# Editing a minibinder against a CHRD domain-containing protein

The target was a CHRD domain-containing protein from Flavobacteriaceae.

Target sequence: MEEDLQKAHIKNVQSFKAHLTGEQEVPNPVDTEATGQTIFKLSKDGSSLSYKLIVANIEMVAAAHIHIGARGTNGGVAVTLYNQPTEGRTSGVLAEGVITDDMVTGYTLAELVDIMLAEGAYVNVHTSQNPGGEIRGQISANN

Starting binder sequence: ELDFNFSPRVRAAFERAMRSPDEDSISDFVFAMWDDGDDDDDDEMMRRYYLLLIRAYKEAKRRRR

Backbone model:
């Protein structure tokens, strides 16, 4: 029963992260105290992508998404991570869940993962005061 | 300084992030917490310690510039 170390190593190769700040918003940086971190784990067979989205000091959240777009560009929504408007200030785990093919717009999950490996996708958190996004970060692979 | 029952991996990630707070070290901590936790109390611990790390990160940035 000594499988855990091998499985943990394989699992670590197939994870991603995004650091969310206002400075990364496009076309104009957003001056905000809010921050976030999104982390992702791809299942062993590639059929699901688990995520957790953590935020600090963000007010009036409207939604959060994975978007298709290179650094410095804006693009369309591929996945909705959160869509429950908040009132007031939020800190902590904003959203968590599991992404499957049927939740991905315009792509299969495998295609989205390939885009994420190429740093062609980003996480964006939208607020009432910043409908285009308040904090944003490019998704990159952990290694 | 840690009073909580962190695994060695989570403790190491937190201590590294406190010593050198940046986006990568904070992300490593958040990932380590997620890997070890699998109940509701882990979300409150995540909130608590992420806020500590972000505060340290912002303080470090102010002291540099």

Nothing was measured in a lab: every structure and outcome here was a computed prediction.

## 1. I26V and F31E

The predicted affinity of the I26V/F31E mutant, set against the starting sequence, came out about even. The shorter V26 only grazed target Q37. Binder F31 had lain against target S15, I39 and K41, whereas glutamate kept I39 and hydrogen-bonded to target S15 and N142. These polar contacts may have offset the lost packing. Neither edit was kept.

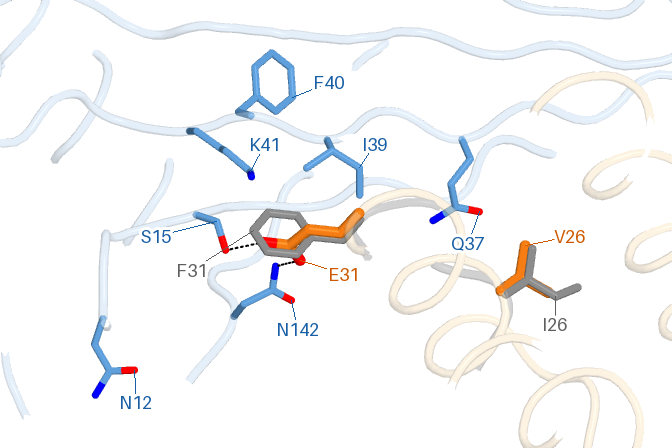
I26V and F31E near target S15, Q37, I39, K41 and N142, with old side chains gray, new ones orange and target residues blue. Throughout, dashed lines are the polar contacts of just the one model drawn; only those that persist from model to model count as bonds in the text.

## 2. I26D

Modeling suggested that I26D, versus the parent sequence, greatly loosened binding. Isoleucine had rested against target Q37, and the mutant could not be placed reliably on the target. Since valine had been tolerated, the likely problem was the cost of stripping water from a charged group at the interface.

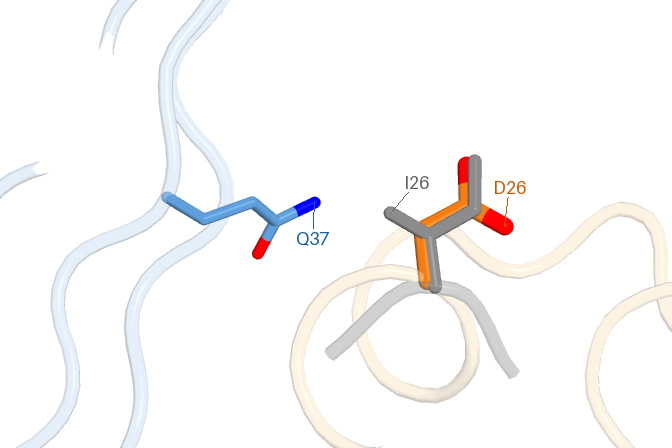
I26D beside target Q37, overlaid on the parent's pose.

## 3. E23P and S27T

The E23P/S27T mutant was built from the parent sequence and was predicted to be the stronger binder. Proline preserved the packing against target H19. Binder S27 had only skimmed the surface, but threonine, with its extra methyl group, packed against target K17 and hydrogen-bonded to target Q37. Binder Y50 also gained a hydrogen bond to that glutamine. Proline may have steadied the start of helix 2, though neither edit was tested alone. Both were carried forward.

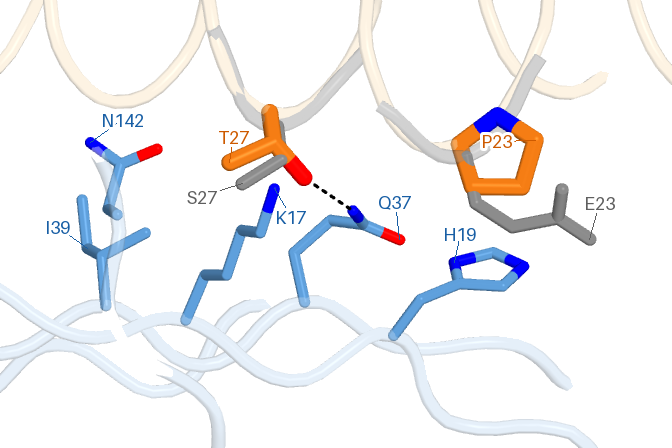
E23P and S27T with target K17, H19 and Q37.

## 4. T27I, Y50Q, K58R and K61F

Relative to the parent sequence, T27I, Y50Q, K58R and K61F together were predicted to strongly disfavor complex formation. No dependable pose emerged. Binder Y50 had packed against target G36, Q37 and I54 through A56, a patch that glutamine would probably cover poorly. However, T27I also removed the hydroxyl that bonded to target Q37, and K61F removed the charge paired with target E23, so no single edit could be blamed.

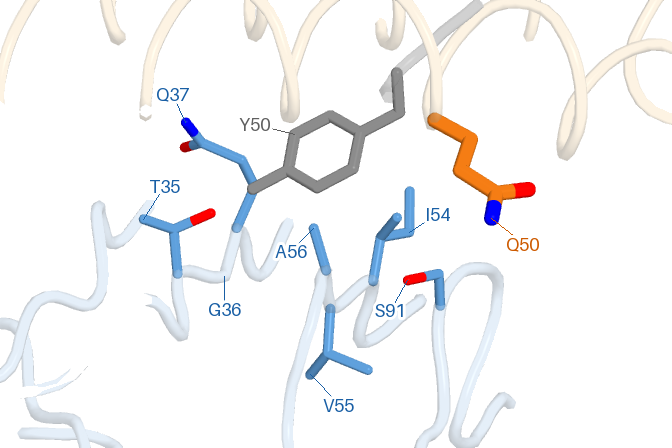
Y50Q among target T35, G36, Q37, I54, V55 and A56.

## 5. K58R

Binding was computed for K58R alone, which neither helped nor hurt appreciably. Lysine had formed a salt bridge and a backbone hydrogen bond with target E33, while arginine scarcely reached it. Binder Y50 gained a hydrogen bond to the backbone of target Q37. The contact with the target's E33 loop appeared dispensable, and the parent sequence stayed.

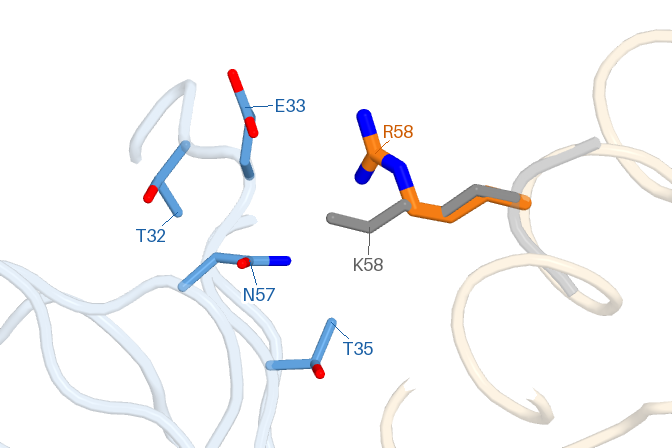
K58R near target T32, E33 and T35.

## 6. Y57M

The Y57M mutant's predicted affinity seemed about the same as that of the parent sequence. Both side chains merely brushed target H19, suggesting a peripheral position. Target Q37 gained a hydrogen bond with the backbone of binder P23 and lost its packing with binder I26. The edit was dropped.

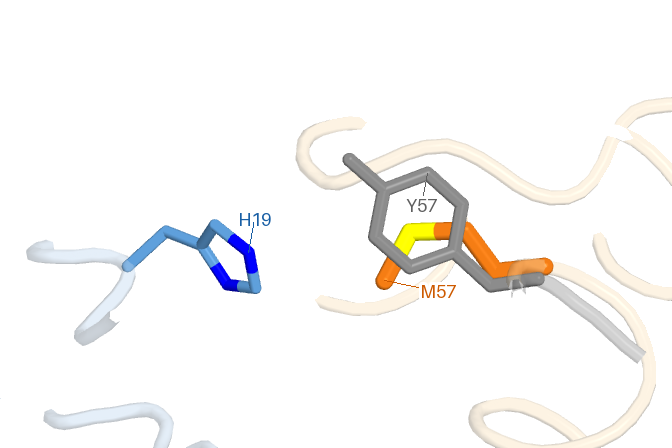
Y57M beside target H19.

## 7. P23E, D35L, Y50W and Y57F

Set against the parent sequence, the mutant carrying P23E, D35L, Y50W and Y57F came out far behind in predicted affinity. Its placement was too uncertain to yield contacts. Leucine could not preserve the salt bridge from binder D35 to target K41, and tryptophan may have been too bulky for the site of binder Y50, whose hydroxyl it also lacked. Losing the proline could have contributed too.

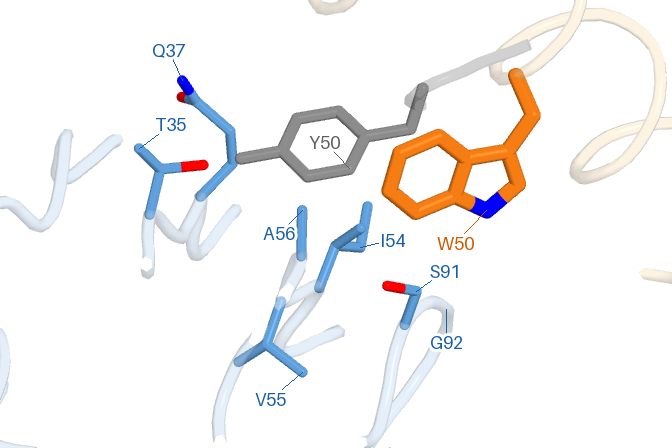
Y50W among target T35, Q37, I54, V55 and A56.

## 8. D24E

The modeled complex suggested that D24E left binding essentially unchanged from the parent sequence. Aspartate had formed a salt bridge with target K17, while the longer glutamate found no lasting partner. The ion pair was apparently worth little, as is common where water competes for the charges. The binder kept D24.

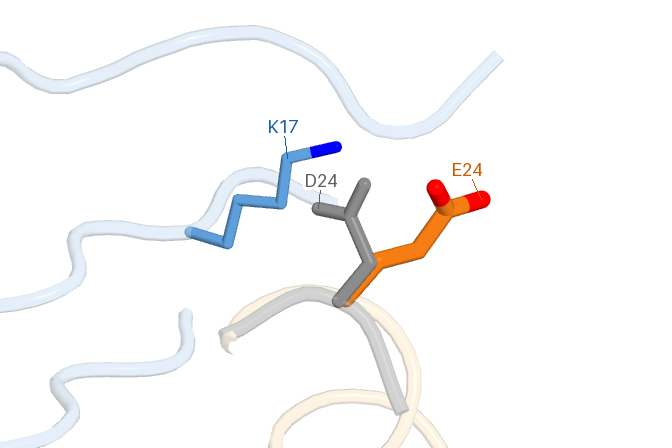
D24E beside target K17.

## 9. D24E, F31Y, Y50F and L51V

Built from the parent sequence, the D24E/F31Y/Y50F/L51V mutant was predicted to be a much weaker binder. Binder F50 kept the ring packing but lost the hydrogen bonds to target T35, G36 and Q37. Binder V51 lost target A56 and hardly reached S91. Binder Y31 hydrogen-bonded to target S15 but gave up I39 and N142, and binder E24 again had no steady partner.

Because D24E alone had been neutral, suspicion fell on the other three edits. The missing hydroxyl at binder position 50 was a plausible cause, but it was not isolated.

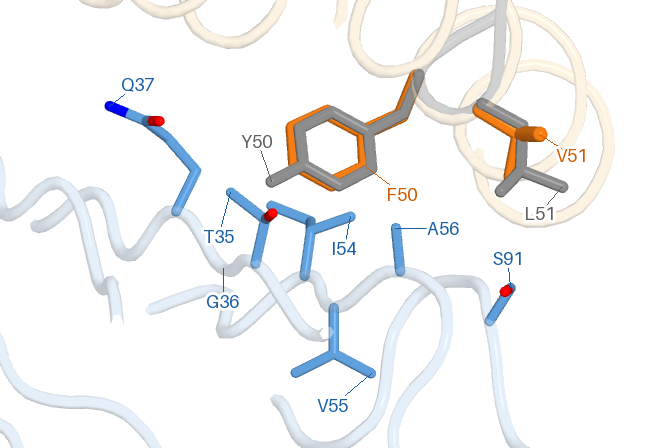
Y50F and L51V with target T35, G36, Q37, A56 and S91.

## 10. I26K and L51Y

Relative to the parent sequence, I26K with L51Y seemed to sharply disfavor the modeled complex. Lysine made only glancing contact with target Q37, and tyrosine lost leucine's hold on target A56 and S91. Binder R47 also let go of target S91. New contacts with target H19 evidently did not compensate. A charge at position 26, an oversized ring at 51, or both could have been responsible.

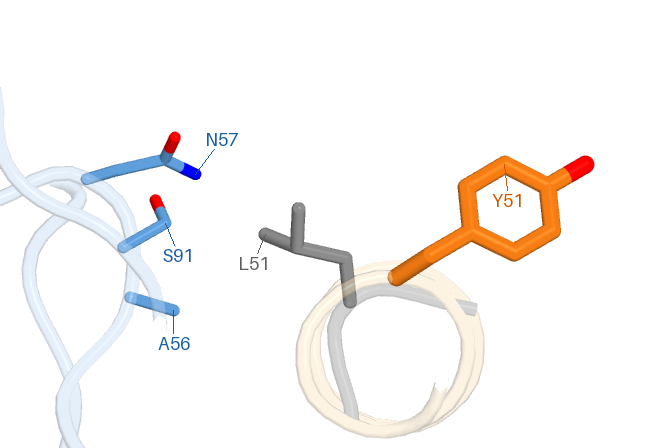
L51Y near target A56, N57 and S91.

## 11. I26Q and K61L

Binding was evaluated for I26Q with K61L, which made little predicted difference. Glutamine hydrogen-bonded to target Q37 in place of isoleucine's packing, and leucine gave up the salt bridge to target E23. Other polar contacts were both gained and lost. The result fitted the idea that binder position 26 accepted polarity more readily than charge. Neither edit was retained.

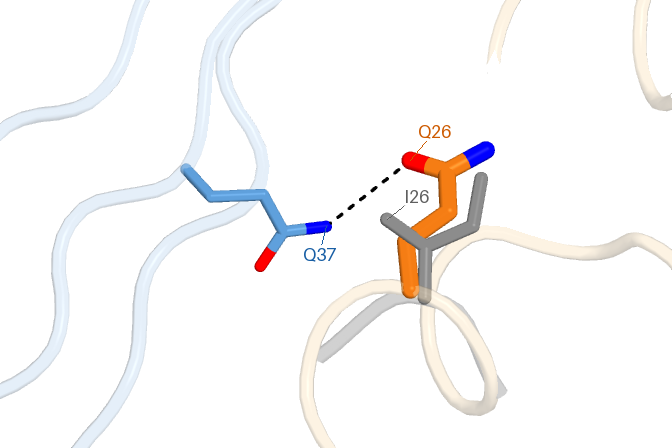
I26Q beside target Q37.

## 12. V30L

The V30L mutant's computed affinity appeared higher than that of the parent sequence. Valine, on helix 2, had touched target I39 and I54, whereas leucine leaned onto target Q37, which lost contacts with binder I26 and Y50. Binder F31 picked up target F40, and binder M46 shifted from target I54 to K52. The larger side chain probably fitted the helix better against the target's strands. This mutant became the parent sequence.

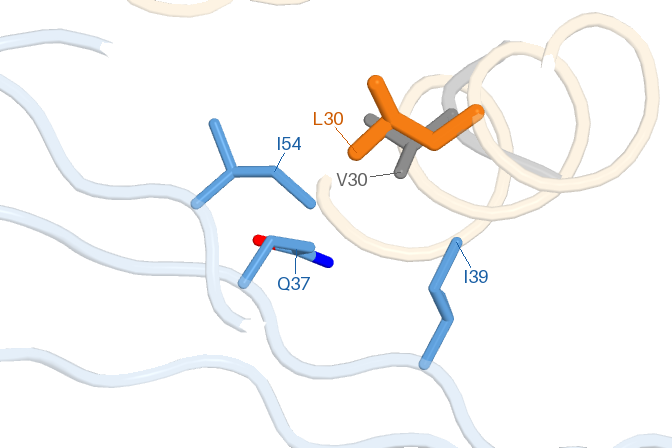
V30L with target Q37, I39 and I54.

## 13. D40E and M46I

In predicted affinity, the D40E/M46I mutant came out roughly level with the parent sequence. Binder position 40 made no lasting contact with either side chain. Binder I46 kept target V93 and traded K52 for I54, while binder D43 lost its salt bridge to target K52. These changes may have canceled out, and the edits were set aside.

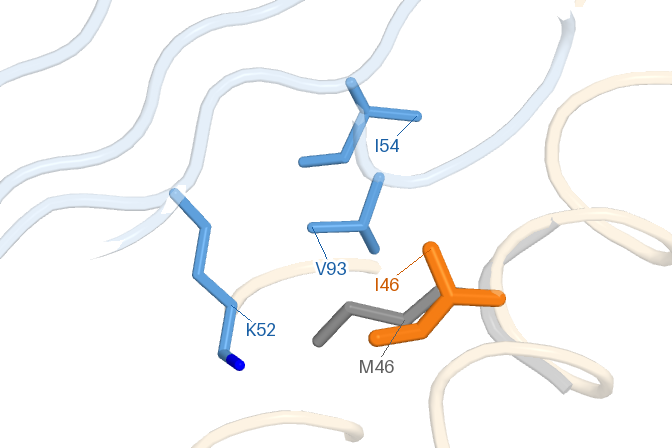
M46I with target K52, I54 and V93.

## 14. E1Q, D42A, D43N and M46I

The modeled complex suggested that E1Q, D42A, D43N and M46I together tightened binding over the parent sequence. Binder D43, on helix 3, had paired with target K52 but sat near the like charge of target E96. Neutral asparagine hydrogen-bonded to both. Binder I46 packed against target K52, I54 and V93, and binder loop residue D38 took over the salt bridge, though it too lay near target E96.

Binder positions 1 and 42 made no steady contact, and M46I had brought no gain alongside D40E. Relief of repulsion by D43N was therefore an attractive explanation, though an unproven one. All four edits were carried forward.

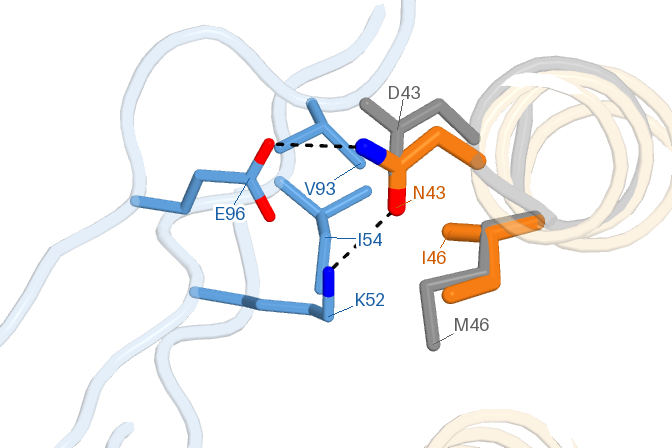
D43N and M46I with target K52, I54, V93 and E96.

## 15. I26M and L30K

The I26M/L30K mutant, made from the new parent sequence, was predicted to bind far more weakly. It settled into no trustworthy pose. Binder I26 had by then been marginal, whereas L30 had packed against target Q37 and I54. Burying a lysine charge there seemed the likelier cause, although methionine was not tested separately.

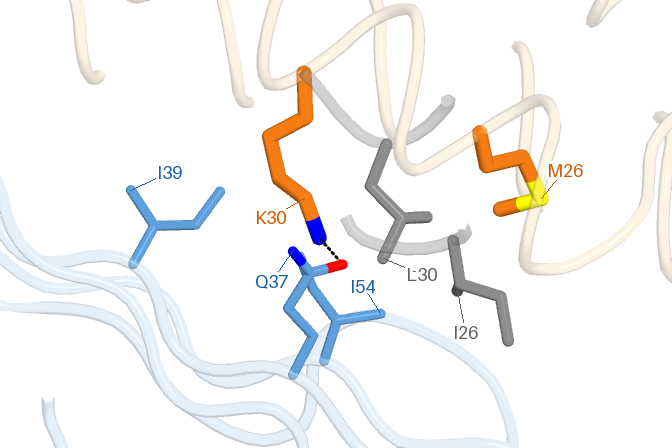
I26M and L30K near target Q37, I39 and I54.

## 16. R9E and S25T

Relative to the parent sequence, R9E with S25T seemed to leave predicted complex formation unaffected. Neither binder position, on helices 1 and 2 respectively, engaged the target steadily before or after, which probably explained why even a charge reversal was tolerated. The edits were not kept.

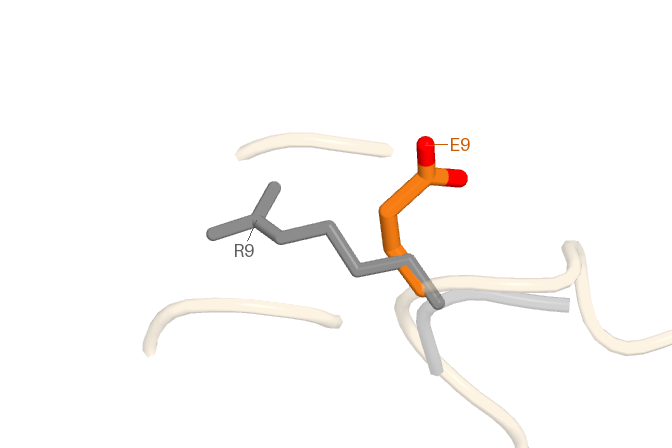
R9E on the binder, with no target residue close enough to draw.

## 17. N5D

Binding was modeled for N5D, which brought no clear benefit or harm. This binder loop position had no stable target contact as either amide or acid, and the parent sequence was retained.

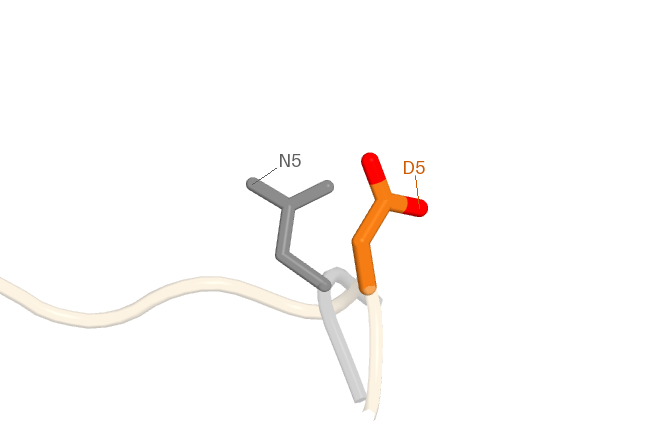
N5D on the binder, with no target residue near enough to show.

## 18. P23L, D24E, W34F and D38G

The predicted affinity of the P23L/D24E/W34F/D38G mutant appeared lower than that of the parent sequence. Binder L23 still met target H19, and F34 kept most of tryptophan's footprint, but binder positions 31 and 34 both lost target F40. D24E and D38G removed the salt bridges to target K17 and K52. With D24E neutral on its own, the smaller ring, the loss of binder D38 or a more flexible backbone could have explained the decline. The edits were discarded.

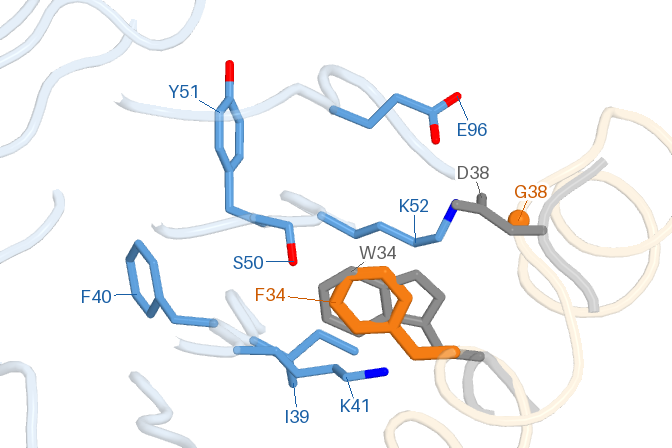
W34F and D38G with target I39, F40, K41, K52 and E96.

## Final design and what the predictions favored

The best design was mutant 14, which carried E1Q, E23P, S27T, V30L, D42A, D43N and M46I and was predicted to bind far better than the start.

Final sequence: QLDFNFSPRVRAAFERAMRSPDPDSITDFLFAMWDDGDDDDANEMIRRYYLLLIRAYKEAKRRRR

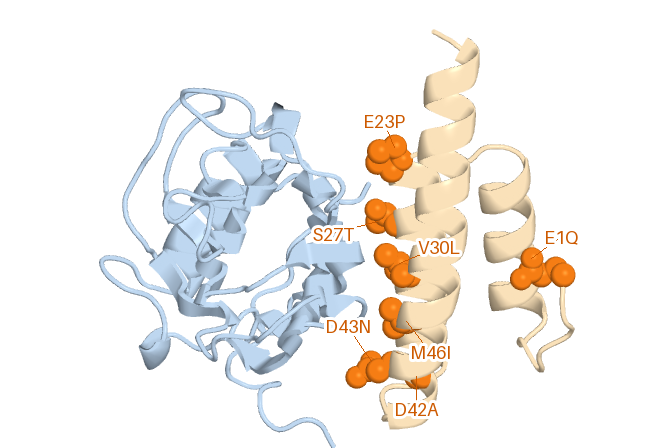
The final complex, with the target pale blue, the binder pale orange and side chains that differ from the start as orange spheres.

The predictions favored two helices laid across the target's strands, with hydrophobic and aromatic side chains at the center. On binder helix 2, leucine outperformed valine at position 30, against target Q37 and I54. Binder F31 and W34 covered target I39 through K41, although F31E was tolerated alongside I26V. Binder P23 and T27 were favored as a pair, facing target K17, H19 and Q37.

On helix 3, binder Y50 supplied both a ring for packing and a hydroxyl for hydrogen bonding, while L51 covered target A56 and S91. Every mutant that changed either fared far worse, always in company with other edits. Near target K52 and E96, the favored combination included a neutral amide at binder position 43, able to bond to both charges, and a branched hydrophobic residue at 46.

The predictions argued against aspartate at binder position 26 and, less directly, against lysine at 26 or 30 and a smaller ring at 34. The salt bridges from binder positions 24, 58 and 61 appeared expendable, and the edits at 5, 9 and 25, off the interface, offered no predicted gain.